# Side-chain substitutions in a nanobody designed against ComFB

The target was the bacterial competence protein ComFB: MMRFDSIHNYYETLVVRELIQTFVEDIRDMDEDYLQDIVCIALNMLPSRYVRHDVDMAFFLTTNERIEMDKAVADAVIKAKKHVDEQYDEDDGANRANTF

The starting nanobody, numbered sequentially rather than by an antibody scheme, was: QVQLVESGGGLVQAGGSLRLSCAASGRTFSILTMGWFRQAPGKEREIVGAIDVLGHFTYYADSVRGRVTISRDYAQNTVYLQMNSLKPEDTAVYYCAAYNDVFHTEAELLEAEYYWGQGTQVTVSS

In silico complex, binder last:
Amino acid sequence: MMRFDSIHNYYETLVVRELIQTFVEDIRDMDEDYLQDIVCIALNMLPSRYVRHDVDMAFFLTTNERIEMDKAVADAVIKAKKHVDEQYDEDDGANRANTF
Amino acid sequence: QVQLVESGGGLVQAGGSLRLSCAASGRTFSILTMGWFRQAPGKEREIVGAIDVLGHFTYYADSVRGRVTISRDYAQNTVYLQMNSLKPEDTAVYYCAAYNDVFHTEAELLEAEYYWGQGTQVTVSS
């Protein structure tokens, strides 16, 4: 029986790594929906890199590719966070405007 | 920091199975890689396998490939090592290991500075 449950977008792992390294100790107390929104938005800014989990990790990335992927992930996470934060600010502003 | 507590070791007959567990506590939010190492008497500690934070990437040493499975329960901060078709050569102290970064290569796994558990003895009788 063929199995396809081992196929993943490798950027998922890199985005989660970037989030954990960006928020460090604060991440455990942060809202999961907020973090998941950032992940989704960041992944949608990144190209697809589908891989199997049983592939030898060394052969699919050169050093330059790893550097470029890390830079792209860092940039995507920053932009995604800004987008989510601005969305929350717009909602707050709309609520205040409604009370006028 | 991070504390790792292994369990599930013991004596088992050759051809048998055993499941090791490792519970992580403390500052576990930063753990991006977990794995298992082992050390037989008179030998250097060697990697058995590792798993990333999402459970998407796994690594297995050639000596155990096809006989072991690593899995992770993120909600319980626990990593498991299911060992099947055990051989007397698998007799060792098994150590849980945790690392606060991802891995891309075998060299990165071998060179990482891990948090270590105290180990659990596995003895496989012939």

Every structure and outcome described here was computed, and none was measured.

1. The first candidate had aspartate in place of Phe29 in CDR1 and alanine in place of Tyr99 in CDR3. It ranked far worse than the starting design, which remained the baseline. Phe29 had rested against the target's Val24, Glu25, Ile27 and Arg28, while Tyr99 had made no consistent contact. No reliable pose emerged, perhaps because a small, charged side chain could not replace the ring's packing.

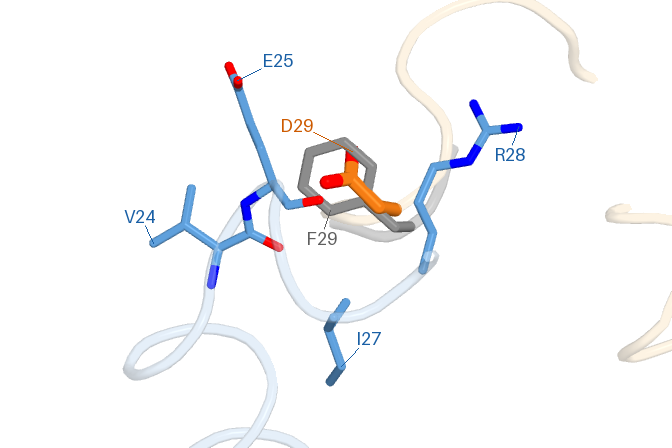
Aspartate in place of Phe29, overlaid on the baseline pose, with the old side chain gray, the new one orange, and target Val24, Glu25, Ile27 and Arg28 blue. In every panel, a dashed line is a polar contact in that particular model; some don't hold up in repeat predictions, and the text doesn't count them.

2. With aspartate in place of Ser30 in CDR1 and glutamine in place of Leu54 in CDR2, predicted affinity decreased sharply. Ser30 had only grazed target Ile20, but Leu54 had lain along a target helix at Glu12, Thr13 and Val16. The new pose was uncertain, though a polar amide may suit that valine less well than leucine does.

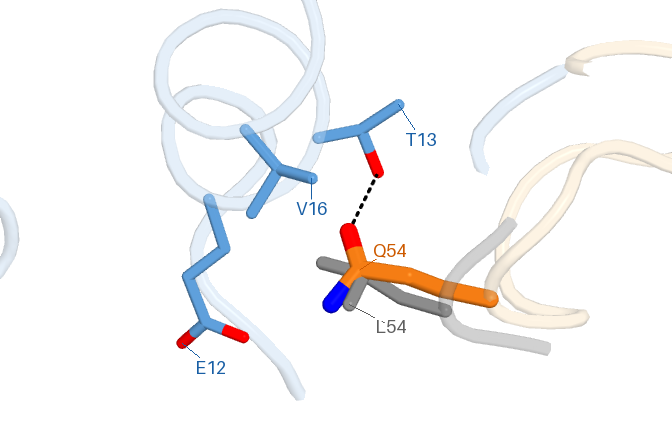
Glutamine in place of Leu54, with target Glu12, Thr13 and Val16.

3. Next came phenylalanine in place of His104 and serine in place of Thr105, both in CDR3. This candidate scored below the baseline. His104 had hydrogen-bonded to target Tyr10 and Arg66 and packed against them and Leu61; Thr105 had brushed target Met57. Phenylalanine's ring cannot form those bonds, which may have mattered in this baseline, but no dependable pose was available to check.

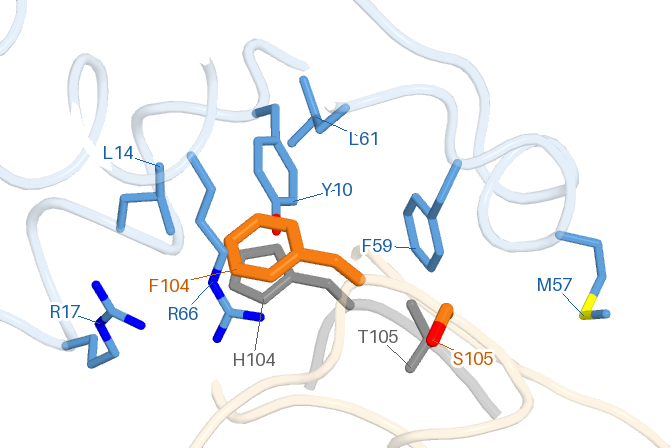
Phenylalanine and serine in place of His104 and Thr105, with target Tyr10, Met57, Leu61 and Arg66.

4. Proline in place of Leu54, with aspartate in place of Glu108 in CDR3, ranked far worse. The nanobody could not be placed reliably. Proline restricts the backbone and lacks leucine's reach, while the shorter aspartate might not sustain Glu108's salt bridge to target Arg66. Either could have been responsible.

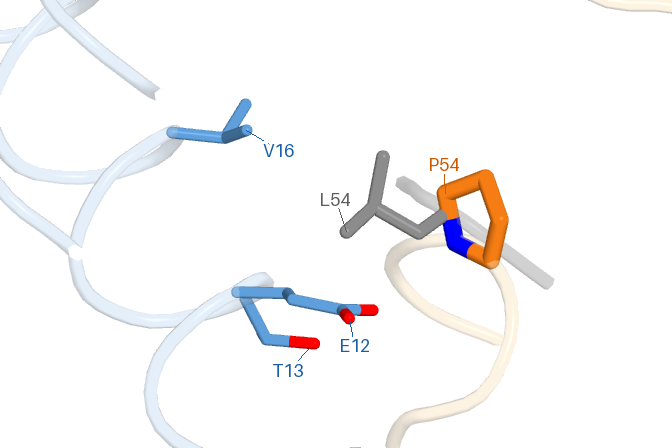
Proline in place of Leu54, overlaid on the baseline pose beside target Glu12, Thr13 and Val16.

5. A candidate with arginine in place of Phe29 and isoleucine in place of Thr58 in CDR2 was expected to be a much weaker binder. Thr58 had made only glancing contact with target His53. The pose was unresolved, but trading Phe29's ring for a positive charge near target Arg28 was a plausible cost.

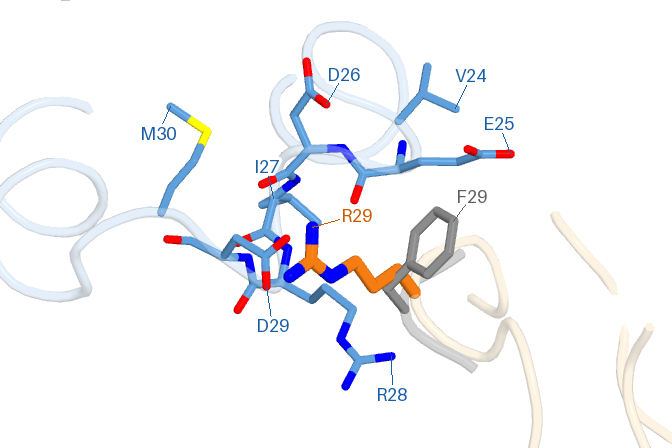
Arginine in place of Phe29, overlaid on the baseline pose beside target Val24 through Met30.

6. Predicted affinity decreased steeply with valine in place of Asp101 and phenylalanine in place of Leu109, both in CDR3. Asp101 had formed a salt bridge with target Arg17, whereas Leu109 had scarcely reached target Met57. Losing the charge pair seemed the likelier cause, although the new contacts could not be established.

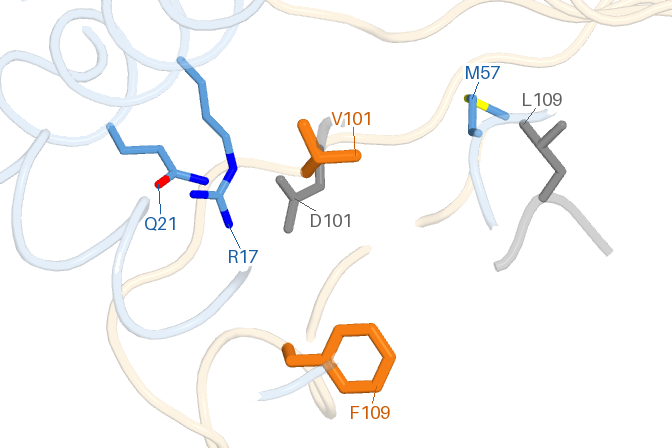
Valine and phenylalanine in place of Asp101 and Leu109, overlaid on the baseline pose beside target Arg17, Gln21 and Met57.

7. Isoleucine in place of both Ser30 and Phe57 ranked far better, and this candidate became the baseline. Ile30 made no consistent contact. In CDR2, Phe57 had packed against target Tyr10, Val51 and His53; Ile57 kept the His53 contact and formed a backbone-to-backbone hydrogen bond with target Asp54, to which the binder's Thr58 also bonded. Binder Asp52 gained packing against target Thr13 but approached the like-charged Asp54, and binder His104 lost its hydrogen bonds. The smaller, β-branched residue at 57 may have let the backbones pair, though neither substitution was tested alone.

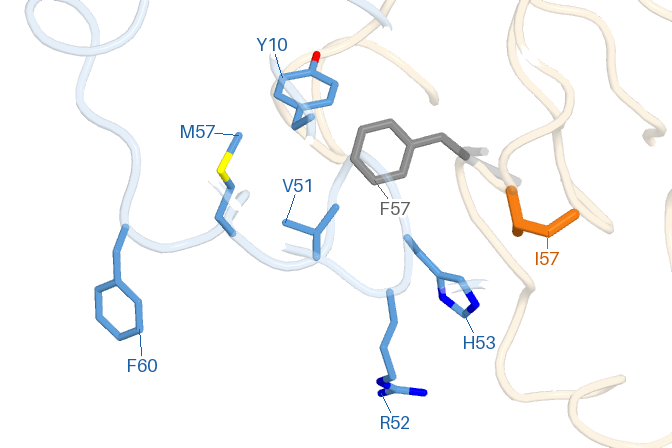
Isoleucine in place of Phe57, with target Tyr10, Val51 and His53.

8. With valine in place of Ile57 and isoleucine in place of Thr58, the nanobody scored far below the new baseline. Val57 only skimmed target His53 and Asp54. Ile58 packed against target Met57, without threonine's hydrogen bond to Asp54 or its backbone bond to Val55. Hydrophobic contact apparently did not make up for the lost pairing.

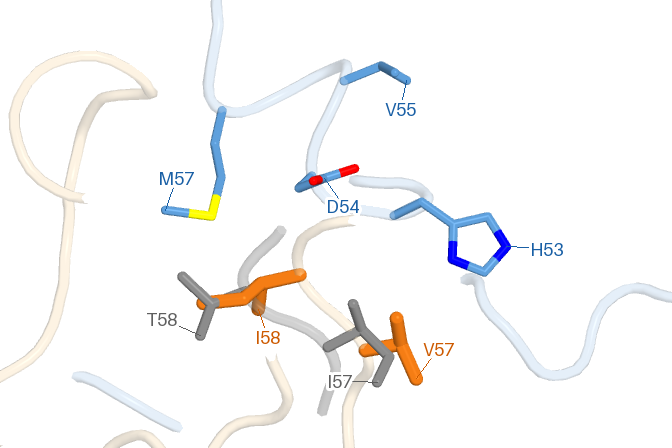
Valine and isoleucine in place of Ile57 and Thr58, with target His53, Asp54, Val55 and Met57.

9. Phenylalanine in place of Ile57 and serine in place of Thr105 greatly decreased predicted affinity. The restored ring reached target His8, Tyr10, Thr13 and Val51, but the backbone bonds to target Asp54 and Val55 disappeared. Thr105 had packed against target Ala58, which Ser105 merely brushed. The result suggested that backbone pairing was worth more than the ring's wider contact.

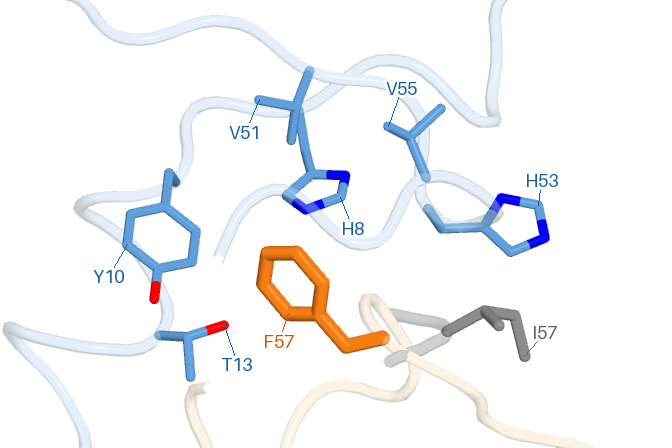
Phenylalanine in place of Ile57, with target His8, Tyr10, Thr13 and Val51.

10. This candidate had arginine in place of Leu54 and glutamine in place of Val102 in CDR3, and it ranked far worse. Leu54 had touched target Glu12 and Val16, and Val102 had sat against target Thr13 and Arg17. No clear pose was found, possibly because both substitutions put polar groups where nonpolar ones had covered the helix.

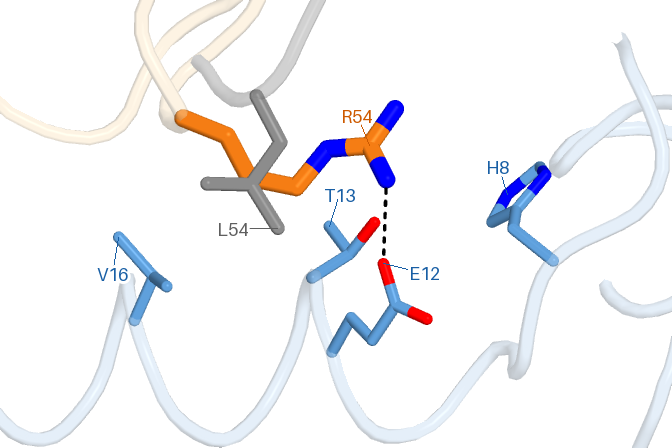
Arginine in place of Leu54, with target His8, Glu12, Thr13 and Val16.

11. Valine in place of Leu32 in CDR1 and arginine in place of Glu108 were expected to give a much weaker binder. The complex was not modelled reliably. Valine may have fallen short of target Arg17 and Ile20, where Leu32 had packed, and the charge reversal probably turned attraction to target Arg66 into repulsion.

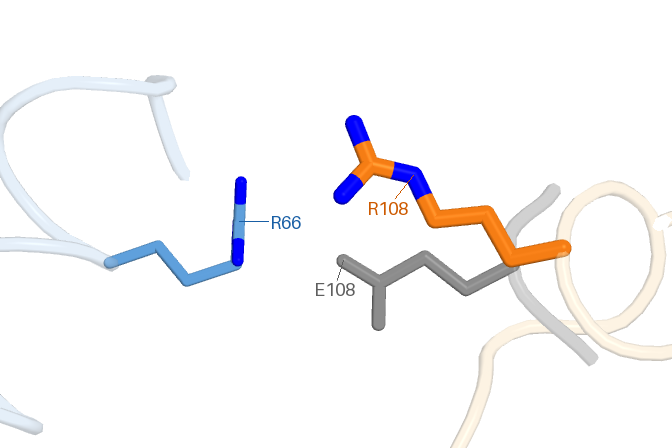
Arginine in place of Glu108, overlaid on the baseline pose beside target Arg66.

12. Serine in place of Thr58, combined with phenylalanine in place of Val102, scored far below the baseline. With no trustworthy pose, the reasons were tentative: serine lacks a methyl group that may have helped packing against target Asp54, and phenylalanine may have been too bulky beside target Thr13 and Arg17.

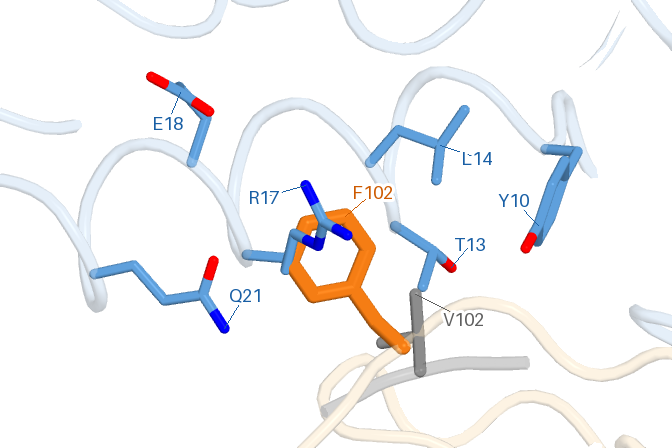
Phenylalanine in place of Val102, overlaid on the baseline pose beside target Thr13, Leu14 and Arg17.

13. With threonine in place of Asp52 in CDR2 and tyrosine in place of Phe103 in CDR3, the candidate ranked far worse. Thr52 still packed against target Thr13 but lost the hydrogen bond to it, and Tyr103 lost the backbone hydrogen bond to target Tyr10. Binder Thr58 also gave up packing and a hydrogen bond with target Asp54. Removing the like-charge pair apparently did not compensate, nor did new bonds from binder His56 and His104 to target Glu12 and Tyr10, respectively.

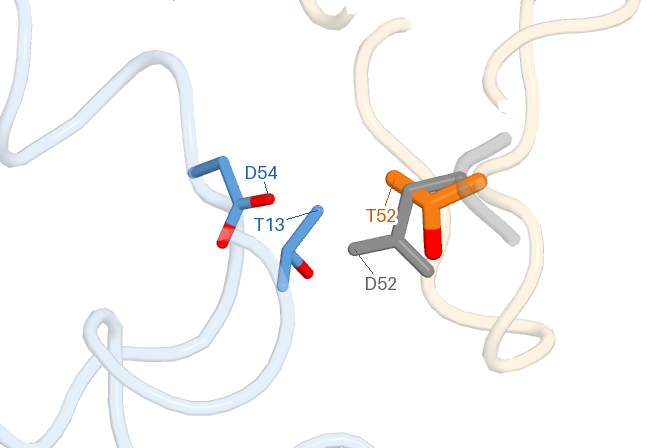
Threonine in place of Asp52, with target Thr13 and Asp54.

14. Alanine in place of Leu32 and leucine in place of Ile57 decreased predicted affinity by a wide margin. The pose was uncertain. Alanine probably left target Arg17 and Ile20 poorly covered, and leucine, though the same size as isoleucine, branches differently and may have supported the backbone pairing less well.

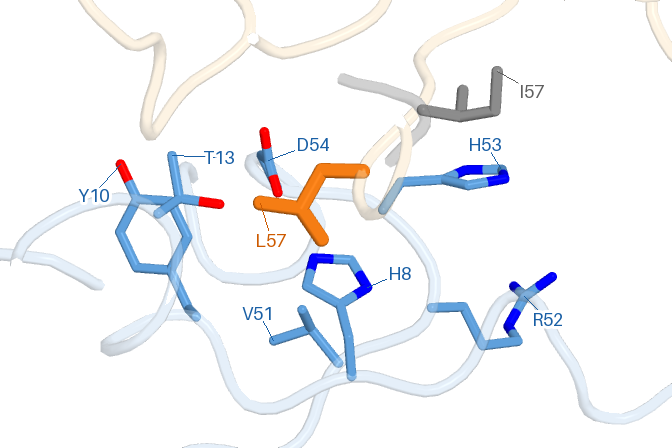
Leucine in place of Ile57, overlaid on the baseline pose beside target Tyr10, His53 and Asp54.

15. Asparagine in place of both Val102 and Thr105 was expected to make a far weaker binder. The original residues had packed against target Thr13, Arg17 and Ala58. No convincing pose resulted, perhaps because amides are costly to bury without hydrogen-bond partners.

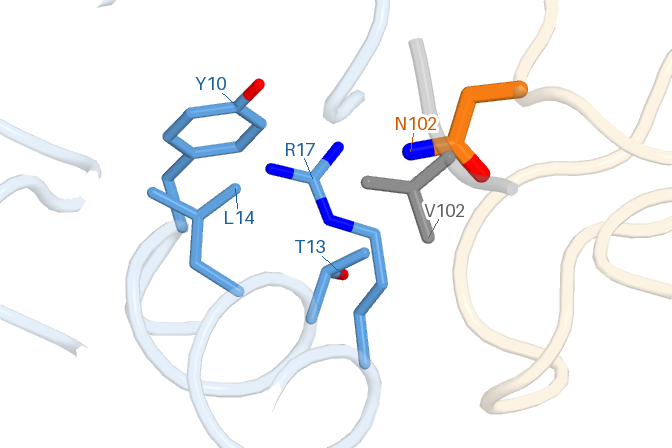
Asparagine in place of Val102, with target Tyr10, Thr13, Leu14 and Arg17.

16. A candidate with serine in place of Phe29 and tyrosine in place of Ile57 scored far below the baseline. Its contacts could not be resolved. Serine removed the ring that had lain against target Val24 and Arg28, while tyrosine, like phenylalanine before it, may have obstructed pairing with target Asp54.

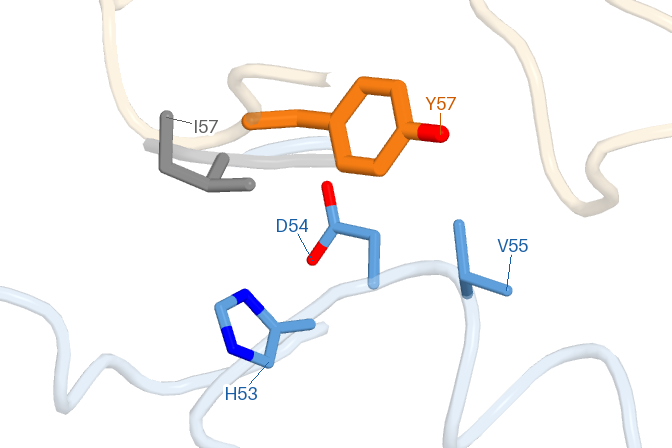
Tyrosine in place of Ile57, with target His53, Asp54 and Val55.

17. With isoleucine in place of Leu32 and histidine in place of Tyr59 in CDR2, predicted affinity increased, and both substitutions entered the baseline. Each kept its predecessor's partners: target Arg17 and Ile20 for Ile32, and target Val55 for His59. Binder Val102 shifted from target Thr13 to the more hydrophobic Leu14. These small differences did not clearly explain the gain.

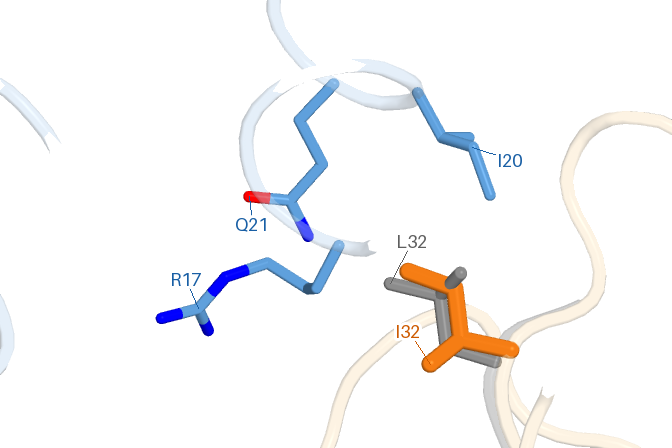
Isoleucine in place of Leu32, with target Arg17, Ile20 and Gln21.

18. Phenylalanine in place of His104 and serine in place of Thr105 were tried again. This time the pair ranked better than the baseline and was kept. His104 had packed against target Tyr10 and Arg66 and hydrogen-bonded to Asp70. Phe104 gave up that bond but extended the packing to target Leu14, Met57 and Leu61, and its backbone bonded to that of Ala58. Ser105 lightly touched target Val55 and Ala58. Unlike in the third candidate, there were no histidine bonds to Tyr10 and Arg66 left to lose, which may explain the reversal.

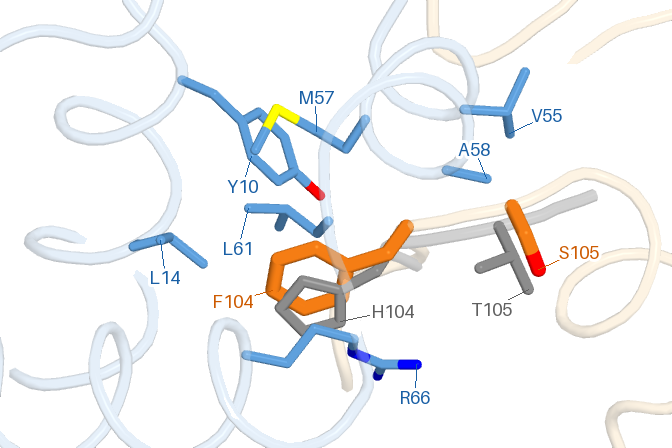
Phenylalanine and serine in place of His104 and Thr105, with target Tyr10, Leu14, Met57, Ala58, Leu61 and Arg66.

That candidate was the best overall, ranking far better than the start, with a confidently predicted interface. It carried Ile30, Ile32, Ile57, His59, Phe104 and Ser105, giving this sequence: QVQLVESGGGLVQAGGSLRLSCAASGRTFIIITMGWFRQAPGKEREIVGAIDVLGHITHYADSVRGRVTISRDYAQNTVYLQMNSLKPEDTAVYYCAAYNDVFFSEAELLEAEYYWGQGTQVTVSS

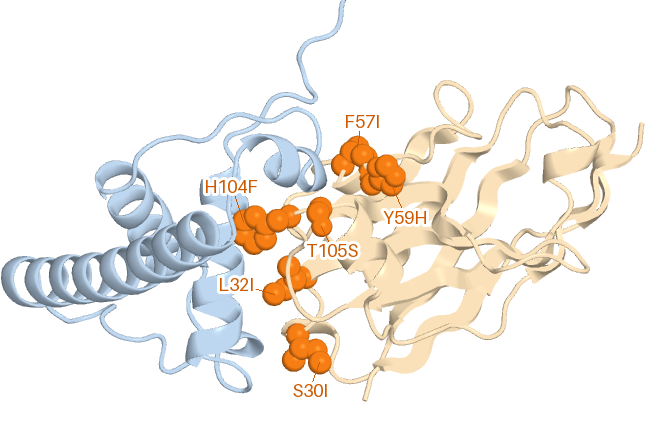
The final complex, with the target pale blue, the nanobody pale orange and the substituted side chains as orange spheres.

The predictions favored hydrophobic cover along the target from Tyr10 to Arg28. The binder supplied an aromatic Phe29 against target Val24 and Ile27, a full-sized aliphatic Ile32 against Ile20, Leu54 against Val16, and a compact Val102 against Leu14 and Arg17. They also favored backbone pairing with target Asp54 and Val55, supported by binder Ile57 and Thr58. With that pairing present, binder Phe104 suited the patch around target Tyr10, Met57 and Leu61.

Polar contacts completed the modelled interface. Binder Arg27, Asp101 and Glu108 formed salt bridges with target Glu25, Arg17 and Arg66, respectively, and binder Asp52 hydrogen-bonded to target Thr13.

The predictions disfavored polar or charged replacements at binder positions 29, 54 and 102, smaller residues at 32, a ring at 57 or 102, and changes to Thr58 or the acidic contacts. Because substitutions always came in pairs, these preferences remained inferences, and they could depend on context: the same pair ranked worse on one baseline and better on another.